User: The target is elongation factor Tu from Patiriisocius marinus, possibly a single domain of it. Its sequence is: METTNFKGSIQFFPRKTDGRQIEIHTESRLKLAFSEPVETTYNVVVNFIDVALALPGEHVVSQITFEGNQTLPNDLYAGMSFEVFELTKHIGKGTIIEIKAE

The starting design is a 74-residue minibinder: MTRIERVRKLLAEPEFSSIQVVLIGGVLKGAPDTEFNRRLISVVENAREYLYDYDDEENVQAYRKEILKVVNSQ

Folding the sequences together gives this model.
Amino acid sequence: METTNFKGSIQFFPRKTDGRQIEIHTESRLKLAFSEPVETTYNVVVNFIDVALALPGEHVVSQITFEGNQTLPNDLYAGMSFEVFELTKHIGKGTIIEIKAE
Amino acid sequence: MTRIERVRKLLAEPEFSSIQVVLIGGVLKGAPDTEFNRRLISVVENAREYLYDYDDEENVQAYRKEILKVVNSQ
């Protein structure tokens, strides 16, 4: 089943870099890696529900949209976990809440 | 494809970064409990922990080589 977007929860790690807080704003471009297949990363845009930004350690609910010009993932399902990256930084992890079929 | 072949593929990525180290950790989840696998998991976890704060290219490539060295030791 091809998926173009889904709703997921994201838990950002409670992390400081060089004494600065790194905040993630809604509509940011991030990379995800799902638990299967673990070898592939996907470029996404996050659209946080009810908040404009997330601080380290915060949990958000987000509509997540795959960017174009990439092979879309198959076999995603609610409850599936994923890892979250900003550029090359591993900034959090999440879980798929809801997928609508297309 | 075997678990080790998947690790080698990730080590060979043209744009290898700390992302690949995290992904390798994911590939190794559930590996049988052998001395080789324990050694490989250990070096990957050390890399992930260190590169969390010190992920410049020199350090990334150093850990890429360390992981490959363990893979080649089998």
């Amino acid at each position: 089943m091809e998926t173009t977007n889904f709703k997921g929860s994201i838990q950002f790690f409670p992390r400081k870099t060089d004494g600065r807080q790194i905040e993630i704003h809604t509509e940011s471009r991030l990379k995800l890696a799902f638990s299967e297949p673990v070898e592939t990363t996907y470029n996404v845009v996050v659209n946080f529900i009810d908040v404009a930004l997330a601080l380290p350690g915060e949990h958000v609910v987000s509509q997540i949209t795959f960017e174009g010009n990439q092979t879309l993932p198959n076999d995603l399902y609610a409850g599936m976990s994923f890892e979250v990256f900003e550029l090359t930084k591993h900034i959090g992890k999440g879980t798929i809440i809801e997928i609508k079929a297309e | 494809m075997t678990r080790i072949e998947r690790v080698r593929k990730l080590l060979a990525e043209p744009e290898f970064s700390s992302i690949q180290v995290v992904l390798i950790g994911g590939v190794l989840k559930g590996a049988p409990d052998t001395e080789f696998n324990r050694r490989l998991i250990s070096v990957v976890e050390n890399a992930r922990e260190y590169l969390y704060d010190y992920d410049d290219e020199e350090n990334v490539q150093a850990y890429r080589k360390e992981i490959l060295k363990v893979v080649n030791s089998q």

Where does it sit?

Advisor: On a patch of strands and loops. Binder helix 2 lies against target Phe85, Thr88 and His90, while binder Arg6 and Asp55 form salt bridges with target Glu39 and Lys89, respectively. All structures and binding effects here are computed, not measured.

User: Call the best design so far the template. What does the binder substitution D53E do?

Advisor: Predicted affinity increases, and this mutant becomes the template. Asp53, in helix 3, has no stable partner, whereas Glu53 rests against target Thr17. The extra methylene probably supplies the reach.

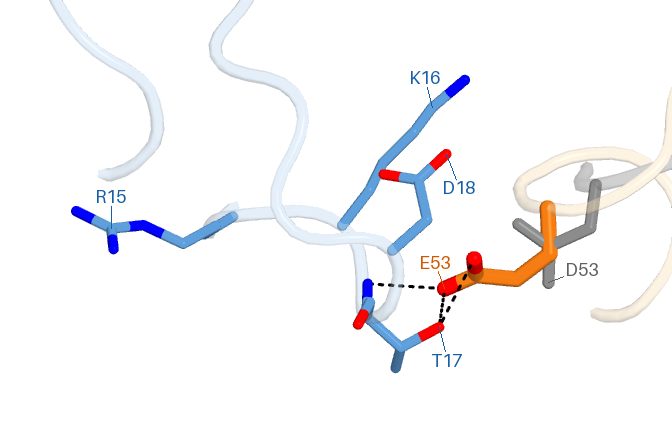
D53E near target Lys16 and Thr17, with the old side chain gray, the new one orange and target residues blue. Here and below, any dashes link polar atoms that lie close in one sampled model; the description keeps to bonds found in a majority of the models.

User: What about L10V, G26E and R48Q?

Advisor: Predicted affinity decreases sharply. Val10 keeps the helix 1 contact with target Glu39, and Gln48 gives up only a glancing touch on target His90. In helix 2, Glu26 lands near target Glu83, so repulsion is a plausible contributor.

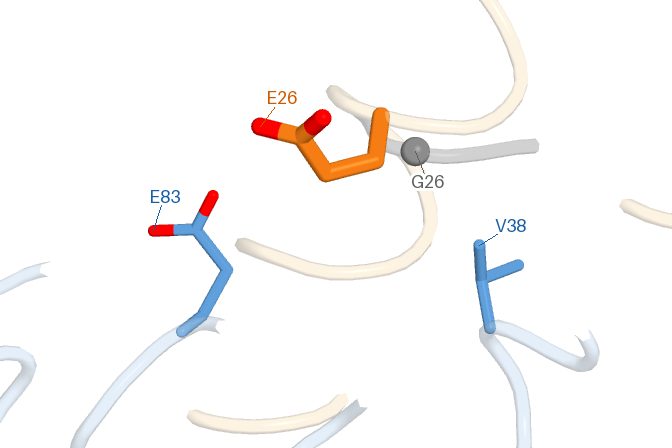
G26E beside target Val38 and Glu83.

User: And L23I, R48V and Y52F?

Advisor: This mutant is a far poorer predicted binder, with no reliable placement. In the template, Leu23 meets target Glu39, and Tyr52 hydrogen-bonds to the backbone of target Pro14. Removing the tyrosine hydroxyl may matter, as may putting β-branched residues into helices.

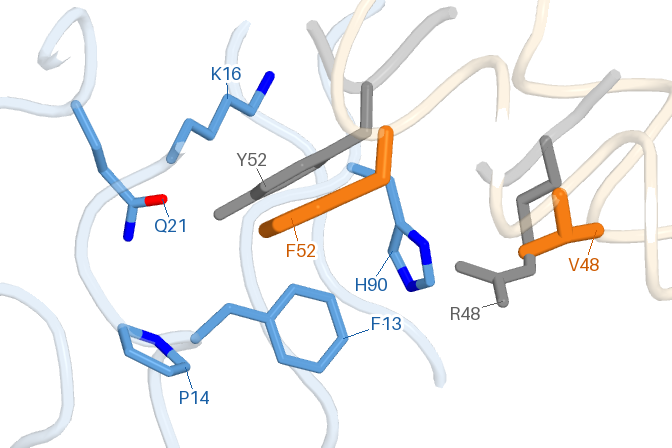
Y52F and R48V with target Phe13, Pro14, Lys16 and His90.

User: How do S17T, I19T and Y52E fare?

Advisor: Predicted affinity decreases greatly, and the pose is uncertain. The template's Ser17 touches target Thr88, Ile19 covers target Phe85 and Thr88, and Tyr52 lies against target Phe13 and Lys16. More polar replacements at 19 and 52 may suit those aromatic surfaces poorly.

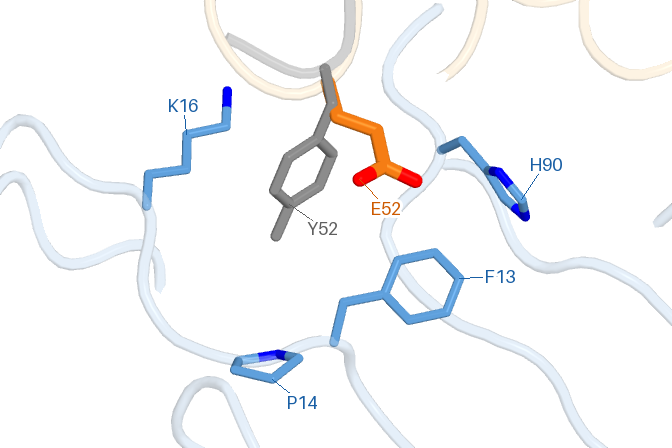
Y52E laid onto the template's pose, near target Phe13, Pro14 and Lys16.

User: What happens with L23F, R48M and Y52R?

Advisor: The mutant is a better predicted binder, and all three substitutions carry forward. Phe23 keeps target Glu39 and extends to Thr40 and Thr41, its ring apparently covering more of that loop. Arg52 retains target Phe13 and gains a backbone hydrogen bond to target Lys89, while Met48 has no steady partner. No single substitution can be credited.

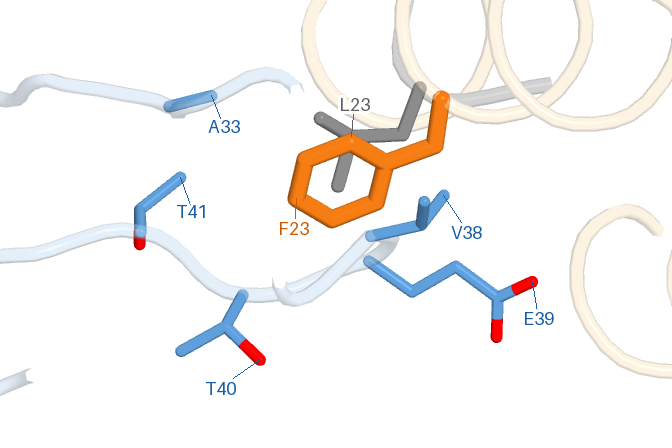
L23F beside target Glu39, Thr40 and Thr41.

User: What of R6L, S18Q and V27T?

Advisor: Predicted affinity decreases steeply, with no dependable pose. Leucine cannot reproduce Arg6's salt bridge to target Glu39, which the template's Val27 also touches. Binder Ser18 only grazes the target. Disturbing the contacts around Glu39 is one possible cause.

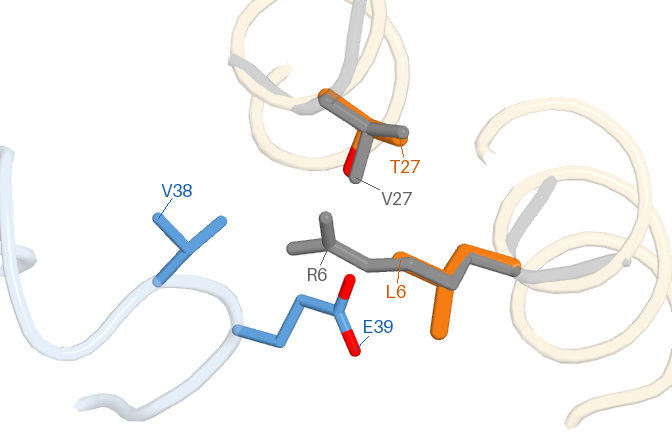
V27T and R6L laid onto the template's pose, with target Val38 and Glu39.

User: And D55K alone?

Advisor: It makes a much poorer predicted binder. The loop residue Asp55 sits against target Lys89, whereas Lys55 forms a salt bridge with target Asp18. The pose shifts, and binder Glu53 loses its hydrogen bond to the backbone of target Lys16. A positive charge probably fits badly beside Lys89.

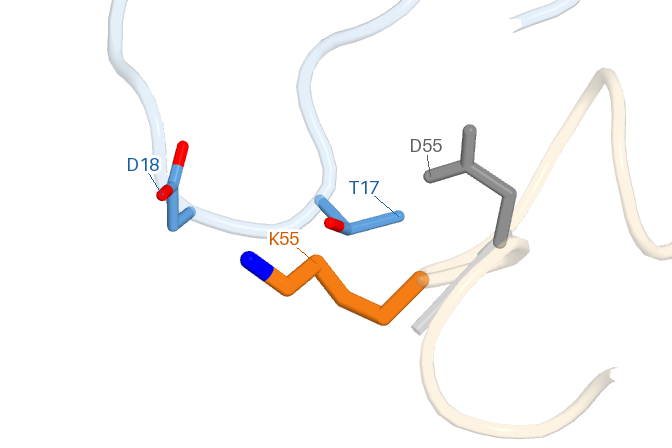
D55K with target Thr17 and Asp18, the old binder laid onto the new pose.

User: How about R6Q, I19L and E53R?

Advisor: There is a large decrease in predicted affinity, and no trustworthy placement. The substitutions remove the charge paired with target Glu39, reshape the side chain on target Phe85, and put a positive charge where Glu53 meets target Lys16. Any could contribute.

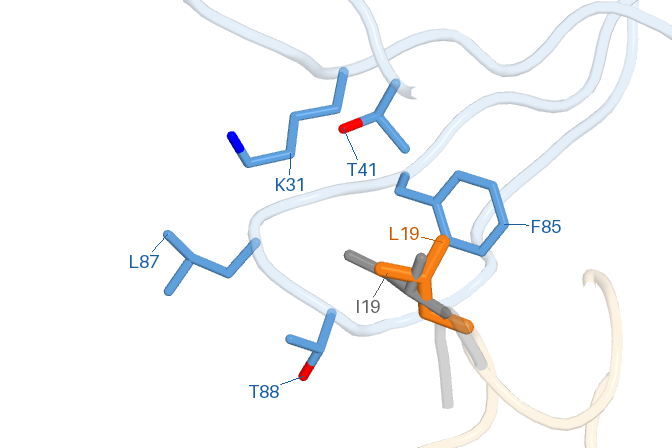
I19L with target Thr41, Phe85 and Thr88.

User: What do E13S, P14E and G26F do?

Advisor: Predicted affinity increases, and all three join the template. Binder loop positions 13 and 14 make no lasting contact before or after. Neither does Gly26, but Phe26 settles against target Ala33, Phe34, Ser35 and Glu83. Covering that surface is the likeliest explanation, although G26F is not tested alone.

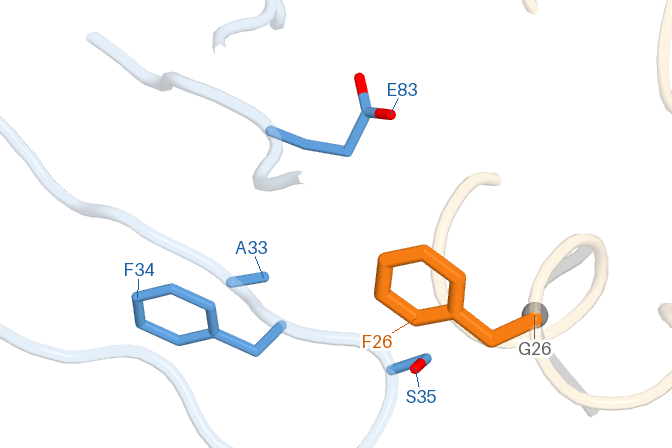
G26F with target Ala33, Phe34, Ser35 and Glu83.

User: And E53Q?

Advisor: Predicted affinity is essentially unchanged, so the template keeps Glu53. That glutamate leans on target Lys16 and hydrogen-bonds to target Thr17, whereas Gln53 only brushes target Pro14 and Arg15. The contacts do not explain why this costs so little.

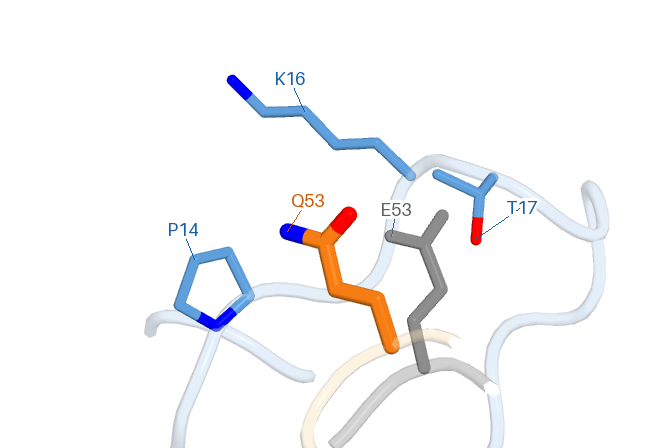
E53Q near target Pro14, Lys16 and Thr17.

User: What about S18A, F23R and R39K?

Advisor: This is a far poorer predicted binder. Binder position 18 stays marginal, and binder position 39 has no stable contact either way. Arg23 hydrogen-bonds to the backbone of target Val38 and Glu39 but lacks the ring's packing against Thr40 and Thr41. Those bonds may not repay the cost of partly burying a charge.

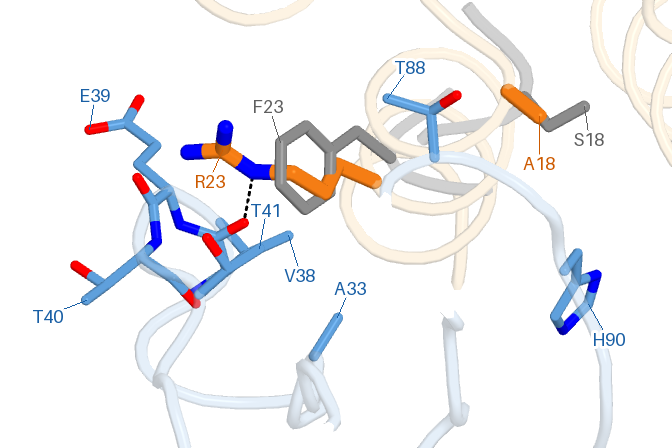
F23R and S18A with target Val38, Glu39, Thr41 and Thr88.

User: How do I19F, F23Y and F26N turn out?

Advisor: Predicted affinity decreases markedly, leaving the pose unresolved. Helix 2's packing face changes in several ways at once: position 19 grows, 23 gains a hydroxyl, and 26 loses the ring that covers target Ala33 to Ser35. Their effects cannot be separated here.

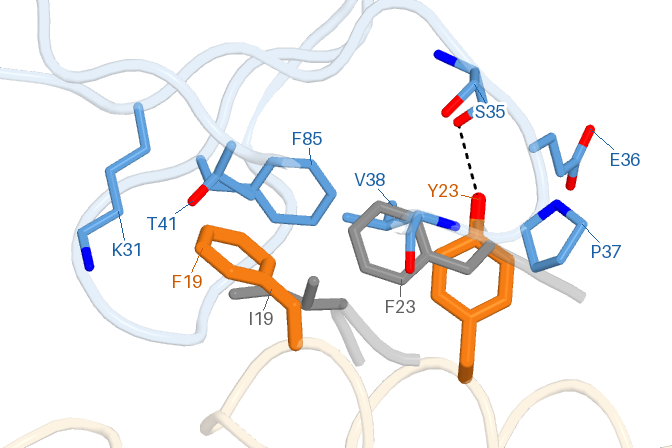
I19F and F23Y with target Lys31, Val38, Thr41 and Phe85.

User: And V22K, F23Y and E53M?

Advisor: The result is a much poorer predicted binder that cannot be placed with confidence. The template's Val22 nestles against target Glu83, Phe85 and His90, where a long, charged lysine may fit poorly. Tyr23's hydroxyl or the loss of Glu53's carboxylate could also count.

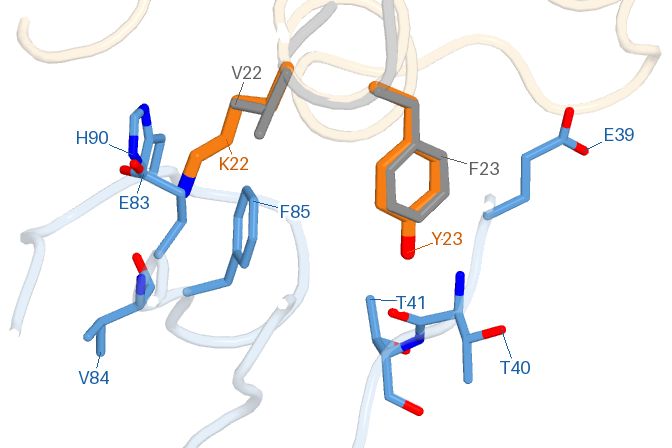
F23Y and V22K laid onto the template's pose, with target Glu39, Glu83, Phe85 and His90.

User: What does I19F do by itself?

Advisor: Predicted affinity decreases sharply. Phe19 keeps isoleucine's target partners, Thr41, Phe85 and Thr88, and adds Lys31, but binder Phe23 loses target Thr40. The bulkier ring may keep helix 2 from seating properly, so touching more residues need not mean a better fit.

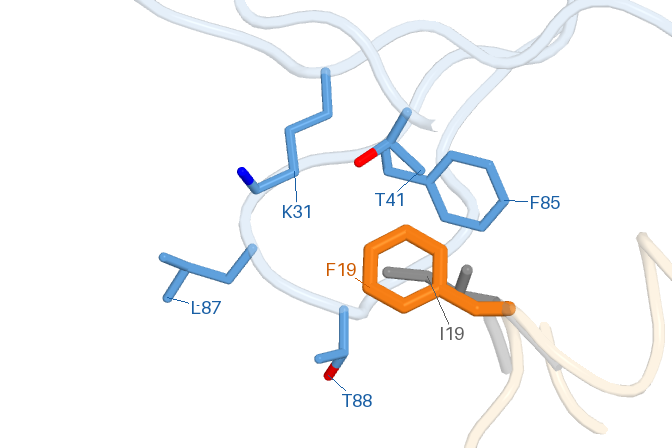
I19F among target Lys31, Thr41, Phe85 and Thr88.

User: What about I19Y, R52W and E53S?

Advisor: They give a far poorer predicted binder. Tyr19 hydrogen-bonds to the backbone of target Leu87, and Trp52 to target His90, but Ser53 loses the bonds to target Thr17. Binder Phe23 again parts from target Thr40, which suggests the same difficulty with a ring at 19.

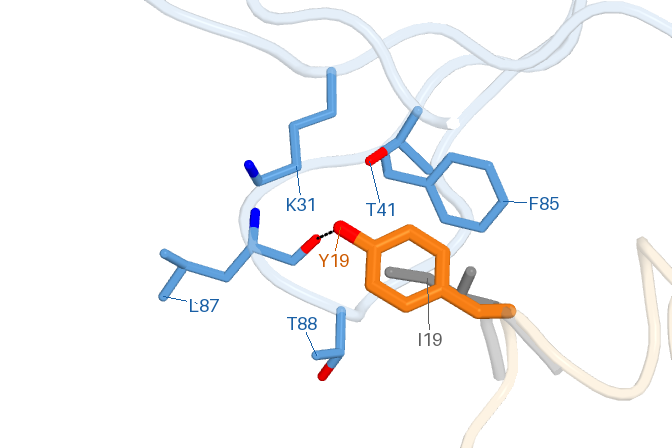
I19Y with target Thr41, Phe85, Leu87 and Thr88.

User: And S18N, F23K and Y54N?

Advisor: Predicted affinity decreases greatly. Asn18 remains peripheral. Lys23 hydrogen-bonds to target Thr41 and the nearby backbone, while Asn54 loses Tyr54's packing and hydrogen bond with target Thr17. Giving up either aromatic side chain could be responsible.

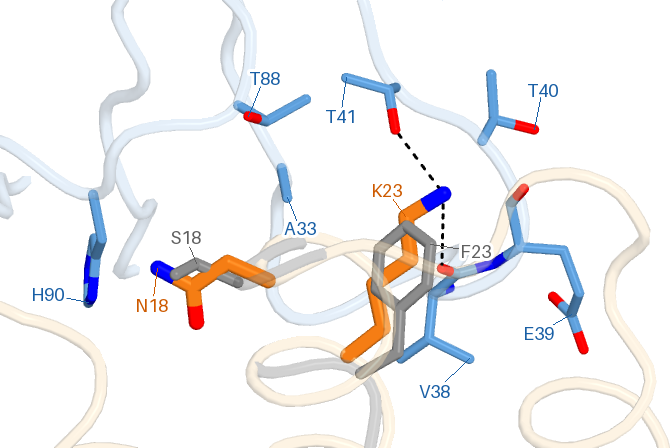
F23K and S18N with target Val38, Glu39, Thr41 and Thr88.

User: How do V22F, F26V and E53Q fare?

Advisor: The mutant is a poorer predicted binder. Phe22 gains target Ala33 but loses His90, and Val26 retains only target Ser35. Since E53Q alone is about neutral, the redistribution of bulk along helix 2 is the more likely cause.

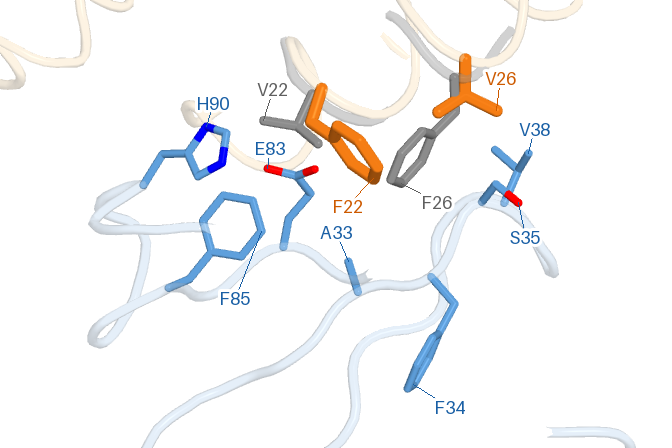
V22F and F26V with target Ala33, Ser35, Glu83 and Phe85.

User: Which design is best overall?

Advisor: The template carrying E13S, P14E, L23F, G26F, R48M, Y52R and D53E. It is a far better predicted binder than the start, with a confidently modelled interface. Its sequence is: MTRIERVRKLLASEEFSSIQVVFIGFVLKGAPDTEFNRRLISVVENAMEYLREYDDEENVQAYRKEILKVVNSQ

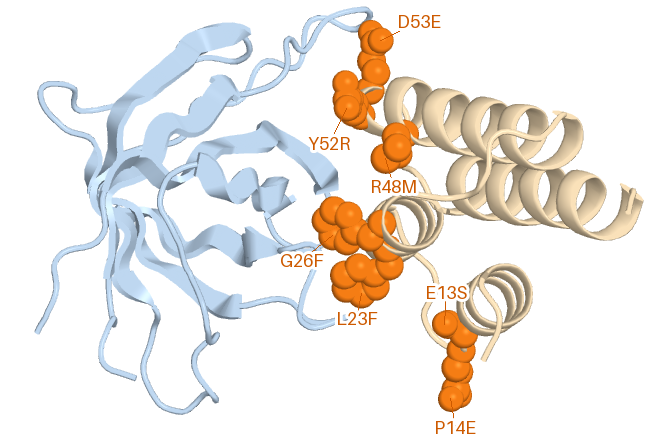
The final complex, with the target pale blue, the binder pale orange and side chains that differ from the start as orange spheres.

User: What does this target want from a binder?

Advisor: The predictions favor a hydrophobic face on helix 2: compact, branched Ile19 and Val22 around target Phe85, Phe23 along target Glu39 to Thr41, and Phe26 over target Ala33 to Ser35 and Glu83. Binder Leu10 and Ser17 flank this face.

A more polar patch places binder Arg52 on target Phe13, Glu53 and Tyr54 on target Thr17, and Asp55 beside target Lys89. At binder position 53, glutamate is favored over aspartate, and glutamine does about as well as glutamate.

The clearest things to avoid are phenylalanine at 19 and lysine at 55. Combined mutants also argue, less directly, against positive charges at 22 or 23 and acidic or smaller residues at 26. In these models, new hydrogen bonds do not appear to compensate for disturbed packing.